# Side-chain replacements in a minibinder against a bacterial ester cyclase

The target was a bacterial ester cyclase: MEQFKKNKEFIIEYFAAVSGVAKSRSLMEQFATDQGLIGHVEFFEAAFPKYEVLADEITAEDNRVVVRARFKGTHQGDLAGIPATYKSVEFPFAIGYEVENNKIVNHWLIADQMSLMEQLGATPKAEAVH

The starting design was a 74-residue minibinder: PLERFLGLVRGIIAEAGRRGIDPEELEFKLDYAEFFLLIILYMEARGAPDEAINRVVDSFERLAARIKREFRSR

Predicted complex (target, then binder):
């Protein structure tokens, strides 16, 4: 099997393993050495316990895999100083992985952060009384 | 709040320089700063009171302190 197909299958396995479950460092280390990715996952897991990552489209070339996906979770912990709102959110993101030796070694991420903020209702109160 | 936030970012960069931190590791840590910056700018554009924005900056301050401790332990 060509390596890019194996890399695609690995990322499919990774999504299936982490979506909707508690994402511990030990679980992430089964799939990744990229500390940036592990830290990112820990950051969002703390605010959205057991958040889902849903792959909509997967493209692979050489050692790179790109996923167009959706983040789905309920805001139950502090997010960057925004207290838990208990709102459920679903927003799109795209993430590129570099895969070497059956591990994620690097990534990039583009996410619809505005949609996240709007769904959380983290818009400021517009009316201030002086 | 924005100026206070930017001061914290400069503190992370300065500590990374003192410790010779790998540029790729620093770039990852600054991705957090970018996320917080977008939140702060969004809140300012929507007229959030300074108290709410300062809670975001306080959260970043705790993260920045942790990052700098990690750099010093290298």

The site was largely nonpolar. It included the target's helical residues Phe43, Phe44, Gln113, Met114 and Met117, together with loops around Ala80 and Ala122. The binder met this surface mainly through Phe28, Tyr32, Phe35, Phe36, Leu38, Ile39 and Tyr42 of helix 2, while Ser59 of helix 3 lay against the target's Ala80 loop.

All complexes were modeled, and the binding outcomes are predictions drawn from them, not measurements. Each design was compared with the parent sequence, meaning the best design up to that point.

Design 1. The Phe36Tyr variant was predicted to bind the target far better. Both rings, projecting from helix 2, rested against target Phe43 and Ala80, although the neighboring binder Phe35 lost its contact with Ala80. The added hydroxyl may have suited a partly exposed position, but the contacts did not explain so large a gain. This design became the parent sequence.

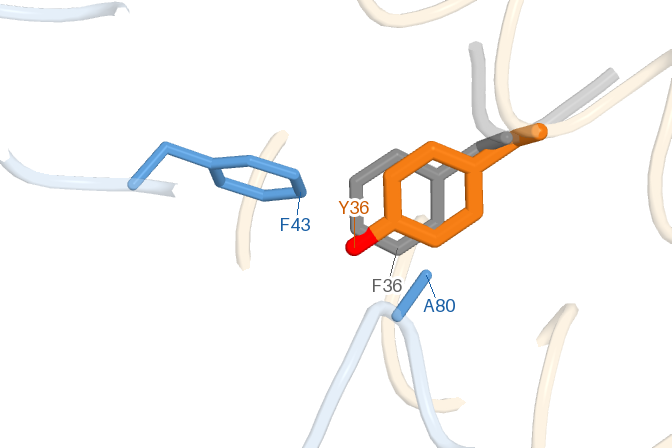
Phe36Tyr, with the old side chain in gray, the new one in orange, and target Phe43 and Ala80 in blue. These views use one predicted model apiece and draw its polar contacts as dashes; a bond that most other predictions lack is treated as absent in the text.

Design 2. The replacement modeled here was Phe35Val, and it appeared to impair binding severely. In the parent sequence, this helix 2 ring nestled among target Phe43, Phe44, Leu79, Gln113 and Leu116. With valine, the binder could not be placed reliably, probably because a short, branched side chain could not match that hydrophobic pocket.

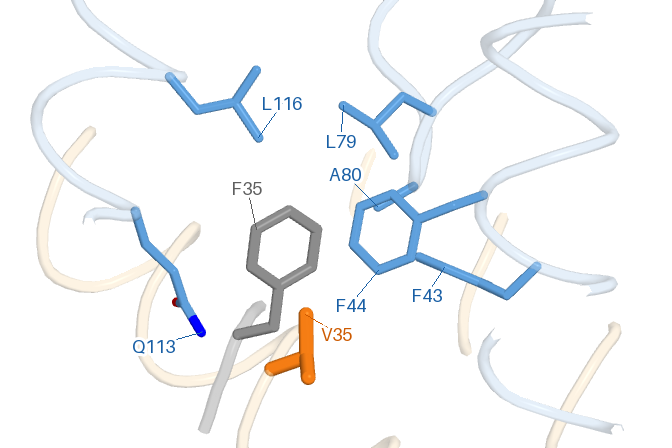
Phe35Val among target Phe43, Phe44, Leu79, Ala80, Gln113 and Leu116.

Design 3. Tyr36Leu made predicted binding far weaker. Tyrosine had lain against target Phe43 and Ala80, whereas leucine gave no dependable model of the complex. Nonpolar character alone seemed insufficient where a flat ring had met the target.

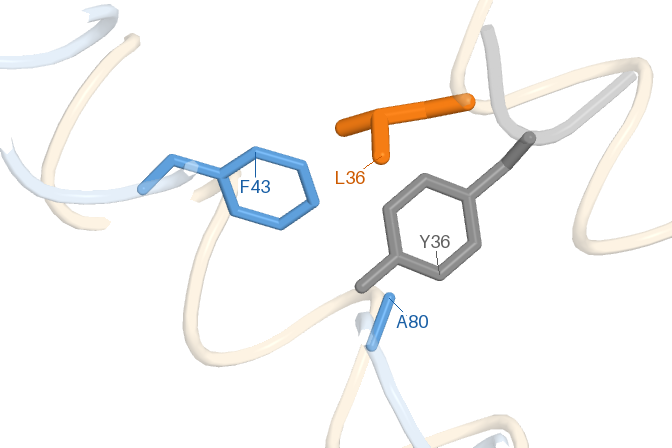
Tyr36Leu beside target Phe43 and Ala80.

Design 4. The Met43Asn variant was expected to bind far worse. This helix 2 methionine only grazed target Thr123, yet replacing it left the binding geometry uncertain. So slight a contact did not explain the loss; asparagine, a polar residue and a poor helix former, may have unsettled the binder itself.

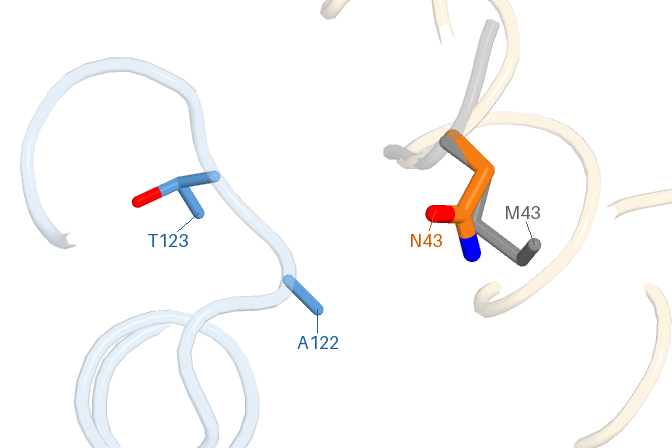
Met43Asn near target Ala122 and Thr123.

Design 5. When Phe28Asn was modeled, it appeared to enhance binding. In the parent sequence, this helix 2 ring merely brushed target His107. Asparagine made no lasting contact, and binder Ser59 lost its hydrogen bond to the backbone of target Gly81. The contacts offered no reason for the gain, though removing a poorly buried hydrophobic ring may have helped. Asn28 was carried forward with Tyr36.

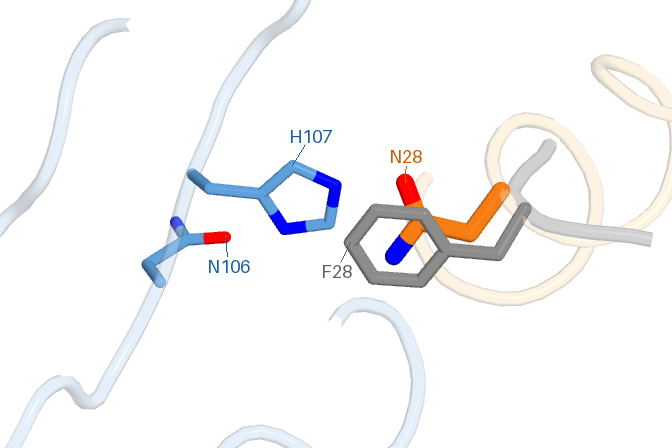
Phe28Asn near target Asn106 and His107.

Design 6. Ala48Asn made computed binding much weaker. The alanine, in a binder loop, had rested on target Thr123, and the variant had no well-defined bound position. A larger, polar side chain may have crowded this close approach or altered the shape of the loop.

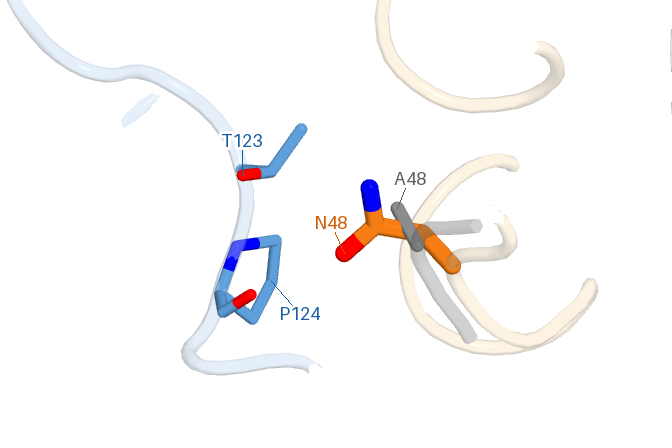
Ala48Asn laid onto the parent's pose, with target Thr123 and Pro124.

Design 7. The Phe35Val variant, now made in the parent sequence containing Asn28, was again predicted to bind far worse. The ring's contacts with target Phe43, Phe44, Leu79, Gln113 and Leu116 once more gave way to an uncertain complex. The preference for phenylalanine thus held with either residue at binder position 28.

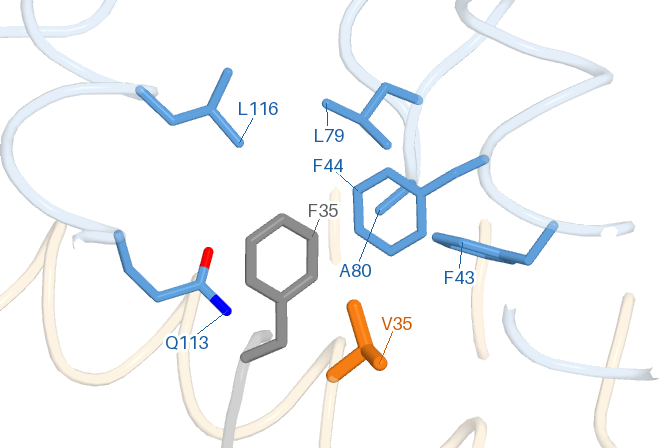
Phe35Val with target Phe43, Phe44, Leu79, Ala80, Gln113 and Leu116.

Design 8. What was modeled in this case was Ser59Ala, and it appeared to impair binding greatly. Alanine preserved the contact between helix 3 and target Ala80, but binder Arg46 parted from target Thr123. The serine hydroxyl seemed to matter, although its hydrogen bond to target Gly81 was already absent from the parent sequence and could not readily explain the result.

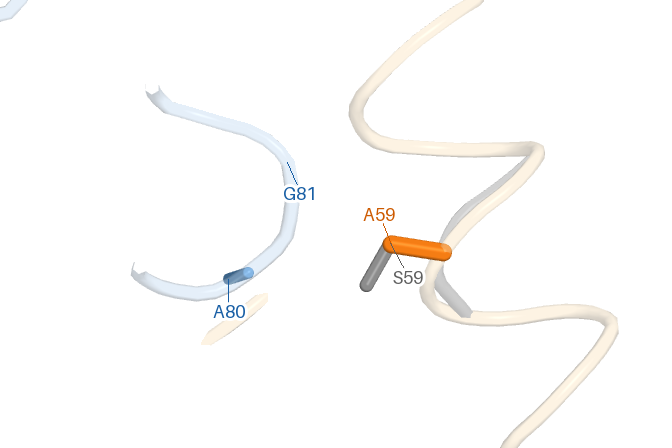
Ser59Ala beside target Ala80 and Gly81.

Design 9. Ser59Asn made predicted binding far weaker. Asparagine kept the contact with target Ala80, reached Gly81 and formed a hydrogen bond to Asp78. Elsewhere, however, binder Tyr32 lost its hydrogen bond to the backbone of target His40. The larger side chain may have shifted the binder, gaining local contacts at the expense of the overall fit.

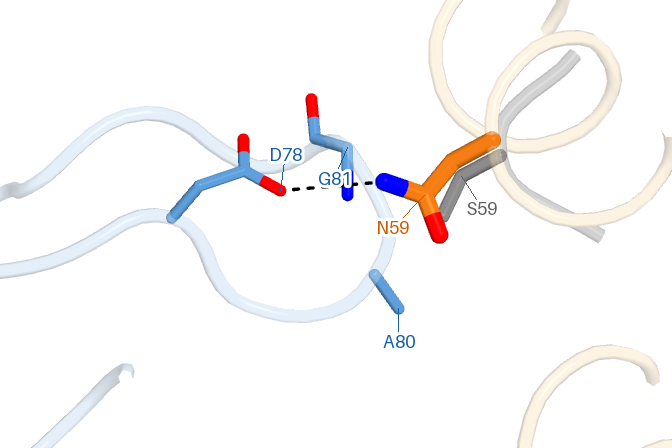
Ser59Asn with target Asp78, Ala80 and Gly81.

Design 10. The Ile39Lys variant was computed to bind much worse. Isoleucine had extended from helix 2 to target Ile82 and Met117, and lysine yielded no convincing bound arrangement. The likely cost was that of placing a charge between nonpolar side chains that could not compensate for its lost hydration.

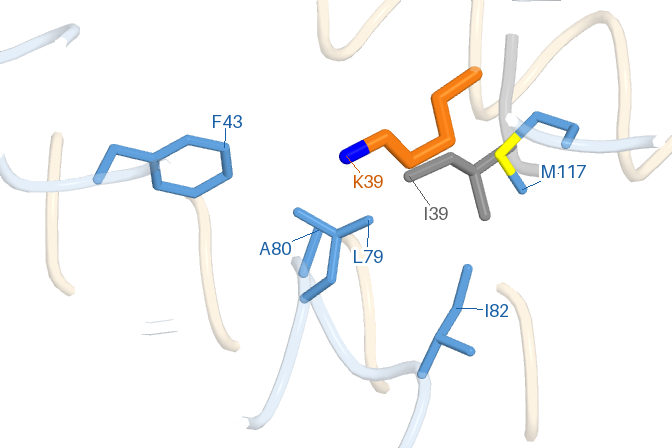
Ile39Lys among target Phe43, Leu79, Ala80, Ile82 and Met117.

Design 11. Modeling of Tyr32His indicated a large loss of binding. This helix 2 tyrosine had leaned on target Phe43 and hydrogen-bonded to the backbone of His40. Histidine held no stable contact, and binder Tyr42 also lost touch with target Thr123. The smaller ring was presumably too short to supply both the packing and the bond.

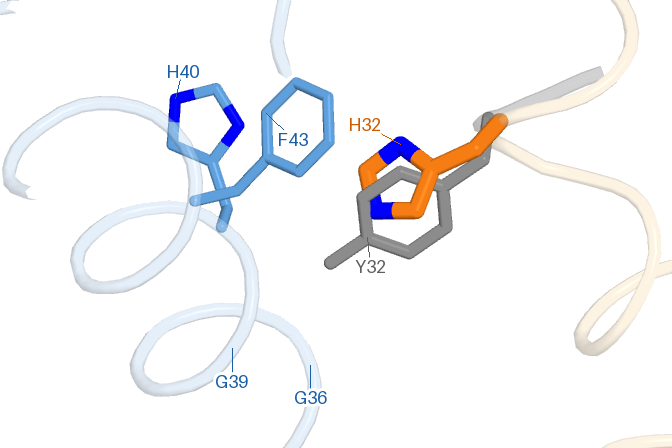
Tyr32His with target Gly36, Gly39, His40 and Phe43.

Design 12. Phe35Arg made expected binding far weaker. No trustworthy complex emerged once arginine replaced the ring that had lain among target Phe43, Phe44, Leu79, Gln113 and Leu116. A long, charged side chain was probably a mismatch for this pocket in both shape and polarity.

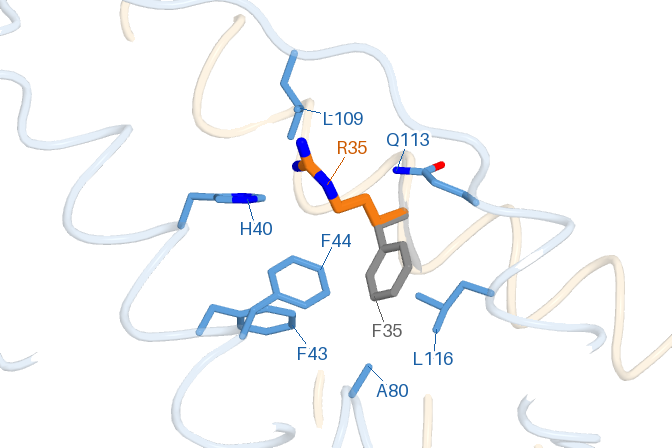
Phe35Arg laid onto the parent's pose, with target residues including Phe43, Phe44, Gln113 and Leu116.

Design 13. The Ala52Glu variant was predicted to bind about as well as the parent sequence. This helix 3 alanine had no persistent partner on the target. Glutamate just reached target Ala122, while binder Tyr42 lost its contact with target Thr123. The position seemed peripheral enough to tolerate a charge, and the replacement was not kept.

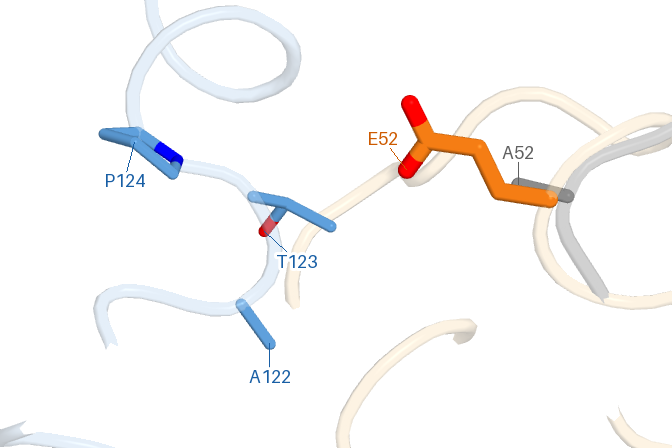
Ala52Glu near target Ala122, Thr123 and Pro124.

Design 14. The replacement modeled next was Phe35Leu, and it appeared to weaken binding sharply. Leucine still touched target Phe43 and Gln113 but no longer reached Phe44, Leu79 or Leu116, and binder Tyr42 separated from target Thr123. Even a sizable hydrophobic residue apparently filled only part of the space that the ring had occupied.

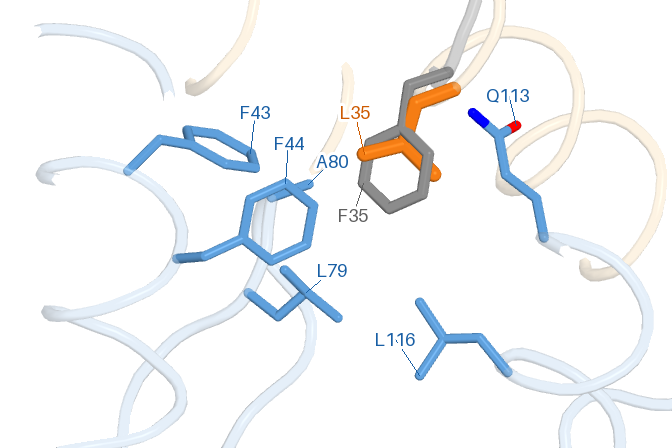
Phe35Leu among target Phe43, Phe44, Leu79, Ala80, Gln113 and Leu116.

Design 15. Ala52Ile made little difference to predicted binding. Unlike alanine, isoleucine lay against target Pro124. Binder Met43 also gained a contact with target Ile82, and binder Ser59 recovered its hydrogen bond to the backbone of target Gly81. These additions brought no clear benefit, so the parent sequence retained Ala52.

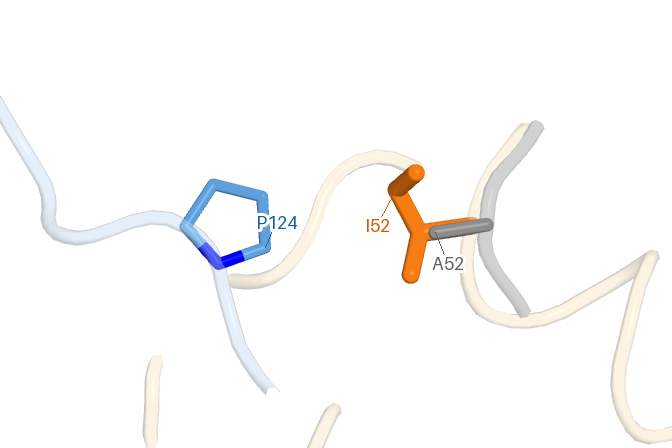
Ala52Ile beside target Pro124.

Design 16. The Phe35Trp variant was expected to bind far worse. Whereas phenylalanine had fitted among target Phe43, Phe44, Leu79, Gln113 and Leu116, tryptophan left the binder's placement unresolved. Its double ring was probably too bulky, which suggested that the pocket selected for size and shape as well as aromatic character.

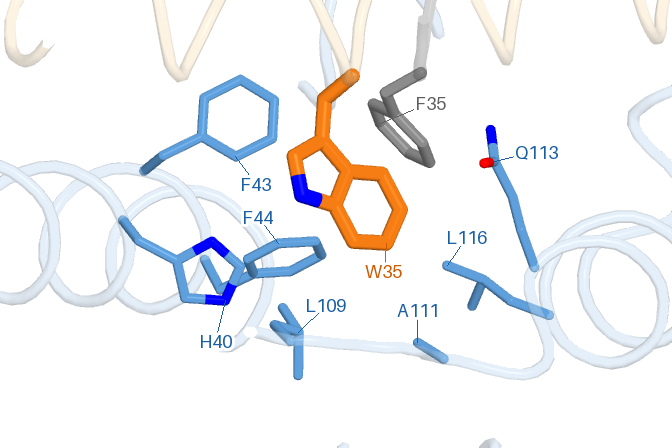
Phe35Trp with target residues including Phe43, Phe44, Gln113 and Leu116.

Design 17. When Tyr36Trp was modeled, it appeared to impair binding severely. Tyrosine's contacts with target Phe43 and Ala80 gave way to a poorly defined complex. Taken with the phenylalanine and leucine results, this implied a preference for a single ring bearing a hydroxyl.

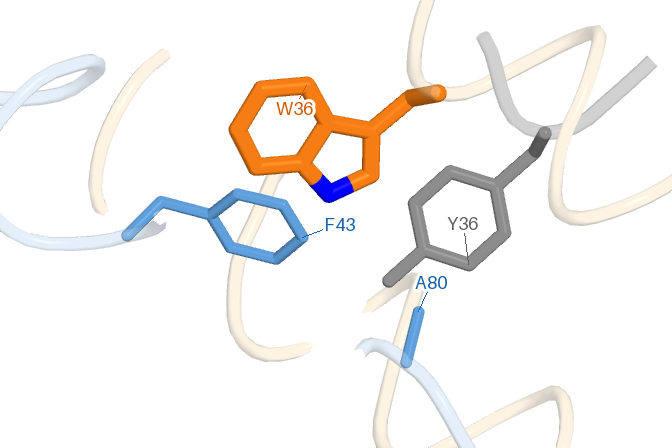
Tyr36Trp beside target Phe43 and Ala80.

Design 18. Ser59Leu made computed binding much weaker. Serine had sat against target Ala80, and leucine produced no reliable binding geometry. Since alanine and asparagine had also fared badly, this close approach to the target loop seemed to need a side chain both small and polar.

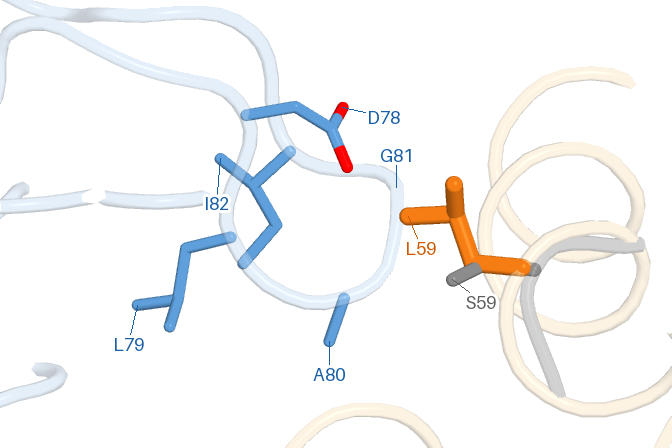
Ser59Leu laid onto the parent's pose, with target Asp78 through Ile82.

Design 19. The Leu38Gly variant was predicted to bind the target better. This helix 2 leucine had contacted target Gln113 and Met117, whereas glycine only skimmed Gln113. However, the backbone of binder Phe35 gained a hydrogen bond to target Gln113, binder Met43 met target Ile82, and binder Ser59 regained its bond to the backbone of target Gly81. Removing the side chain may have let the helix settle closer, outweighing glycine's usual cost to helix stability. The replacement was kept.

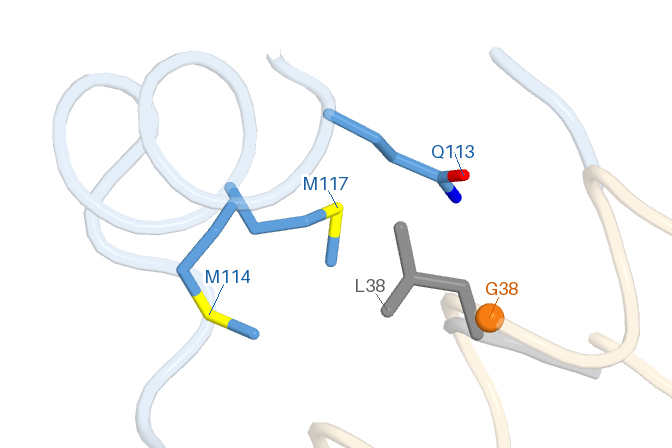
Leu38Gly with target Gln113, Met114 and Met117.

The best design overall was Phe28Asn + Phe36Tyr + Leu38Gly, which had a confidently modeled interface and was predicted to bind far better than the starting design. Its sequence was: PLERFLGLVRGIIAEAGRRGIDPEELENKLDYAEFYLGIILYMEARGAPDEAINRVVDSFERLAARIKREFRSR

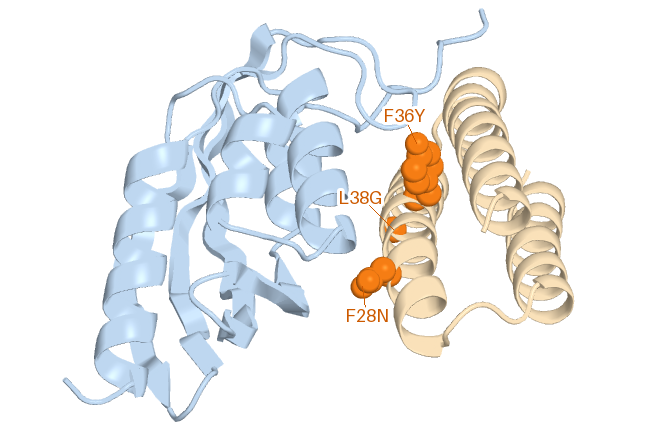
The final complex, with the target in pale blue, the binder in pale orange, and the replacements Phe28Asn + Phe36Tyr + Leu38Gly as orange spheres.

The predictions favored a binder whose helix 2 presented closely fitted aromatic and nonpolar side chains. Position 35 called for phenylalanine in the pocket around target Phe43, Phe44 and Leu116. Tyrosine was preferred at position 36, against target Phe43 and Ala80, and at position 32, where it hydrogen-bonded to the backbone of target Gly39 and His40. Binder Ile39, Tyr42 and Met43 extended the interface across target Ile82, Met114 and Met117, although Tyr42 itself was never varied.

Around this core, the models favored modest side chains on the binder: serine at 59, alanine at 48, glycine over leucine at 38, and asparagine over phenylalanine at 28. Position 52 accepted either a charged or a nonpolar residue without benefit. The changes to avoid, by these predictions, were charge at 35 or 39, a smaller or larger substitute for the rings at 35 and 36, histidine at 32, asparagine at 43 or 48, and added bulk or loss of the hydroxyl at 59.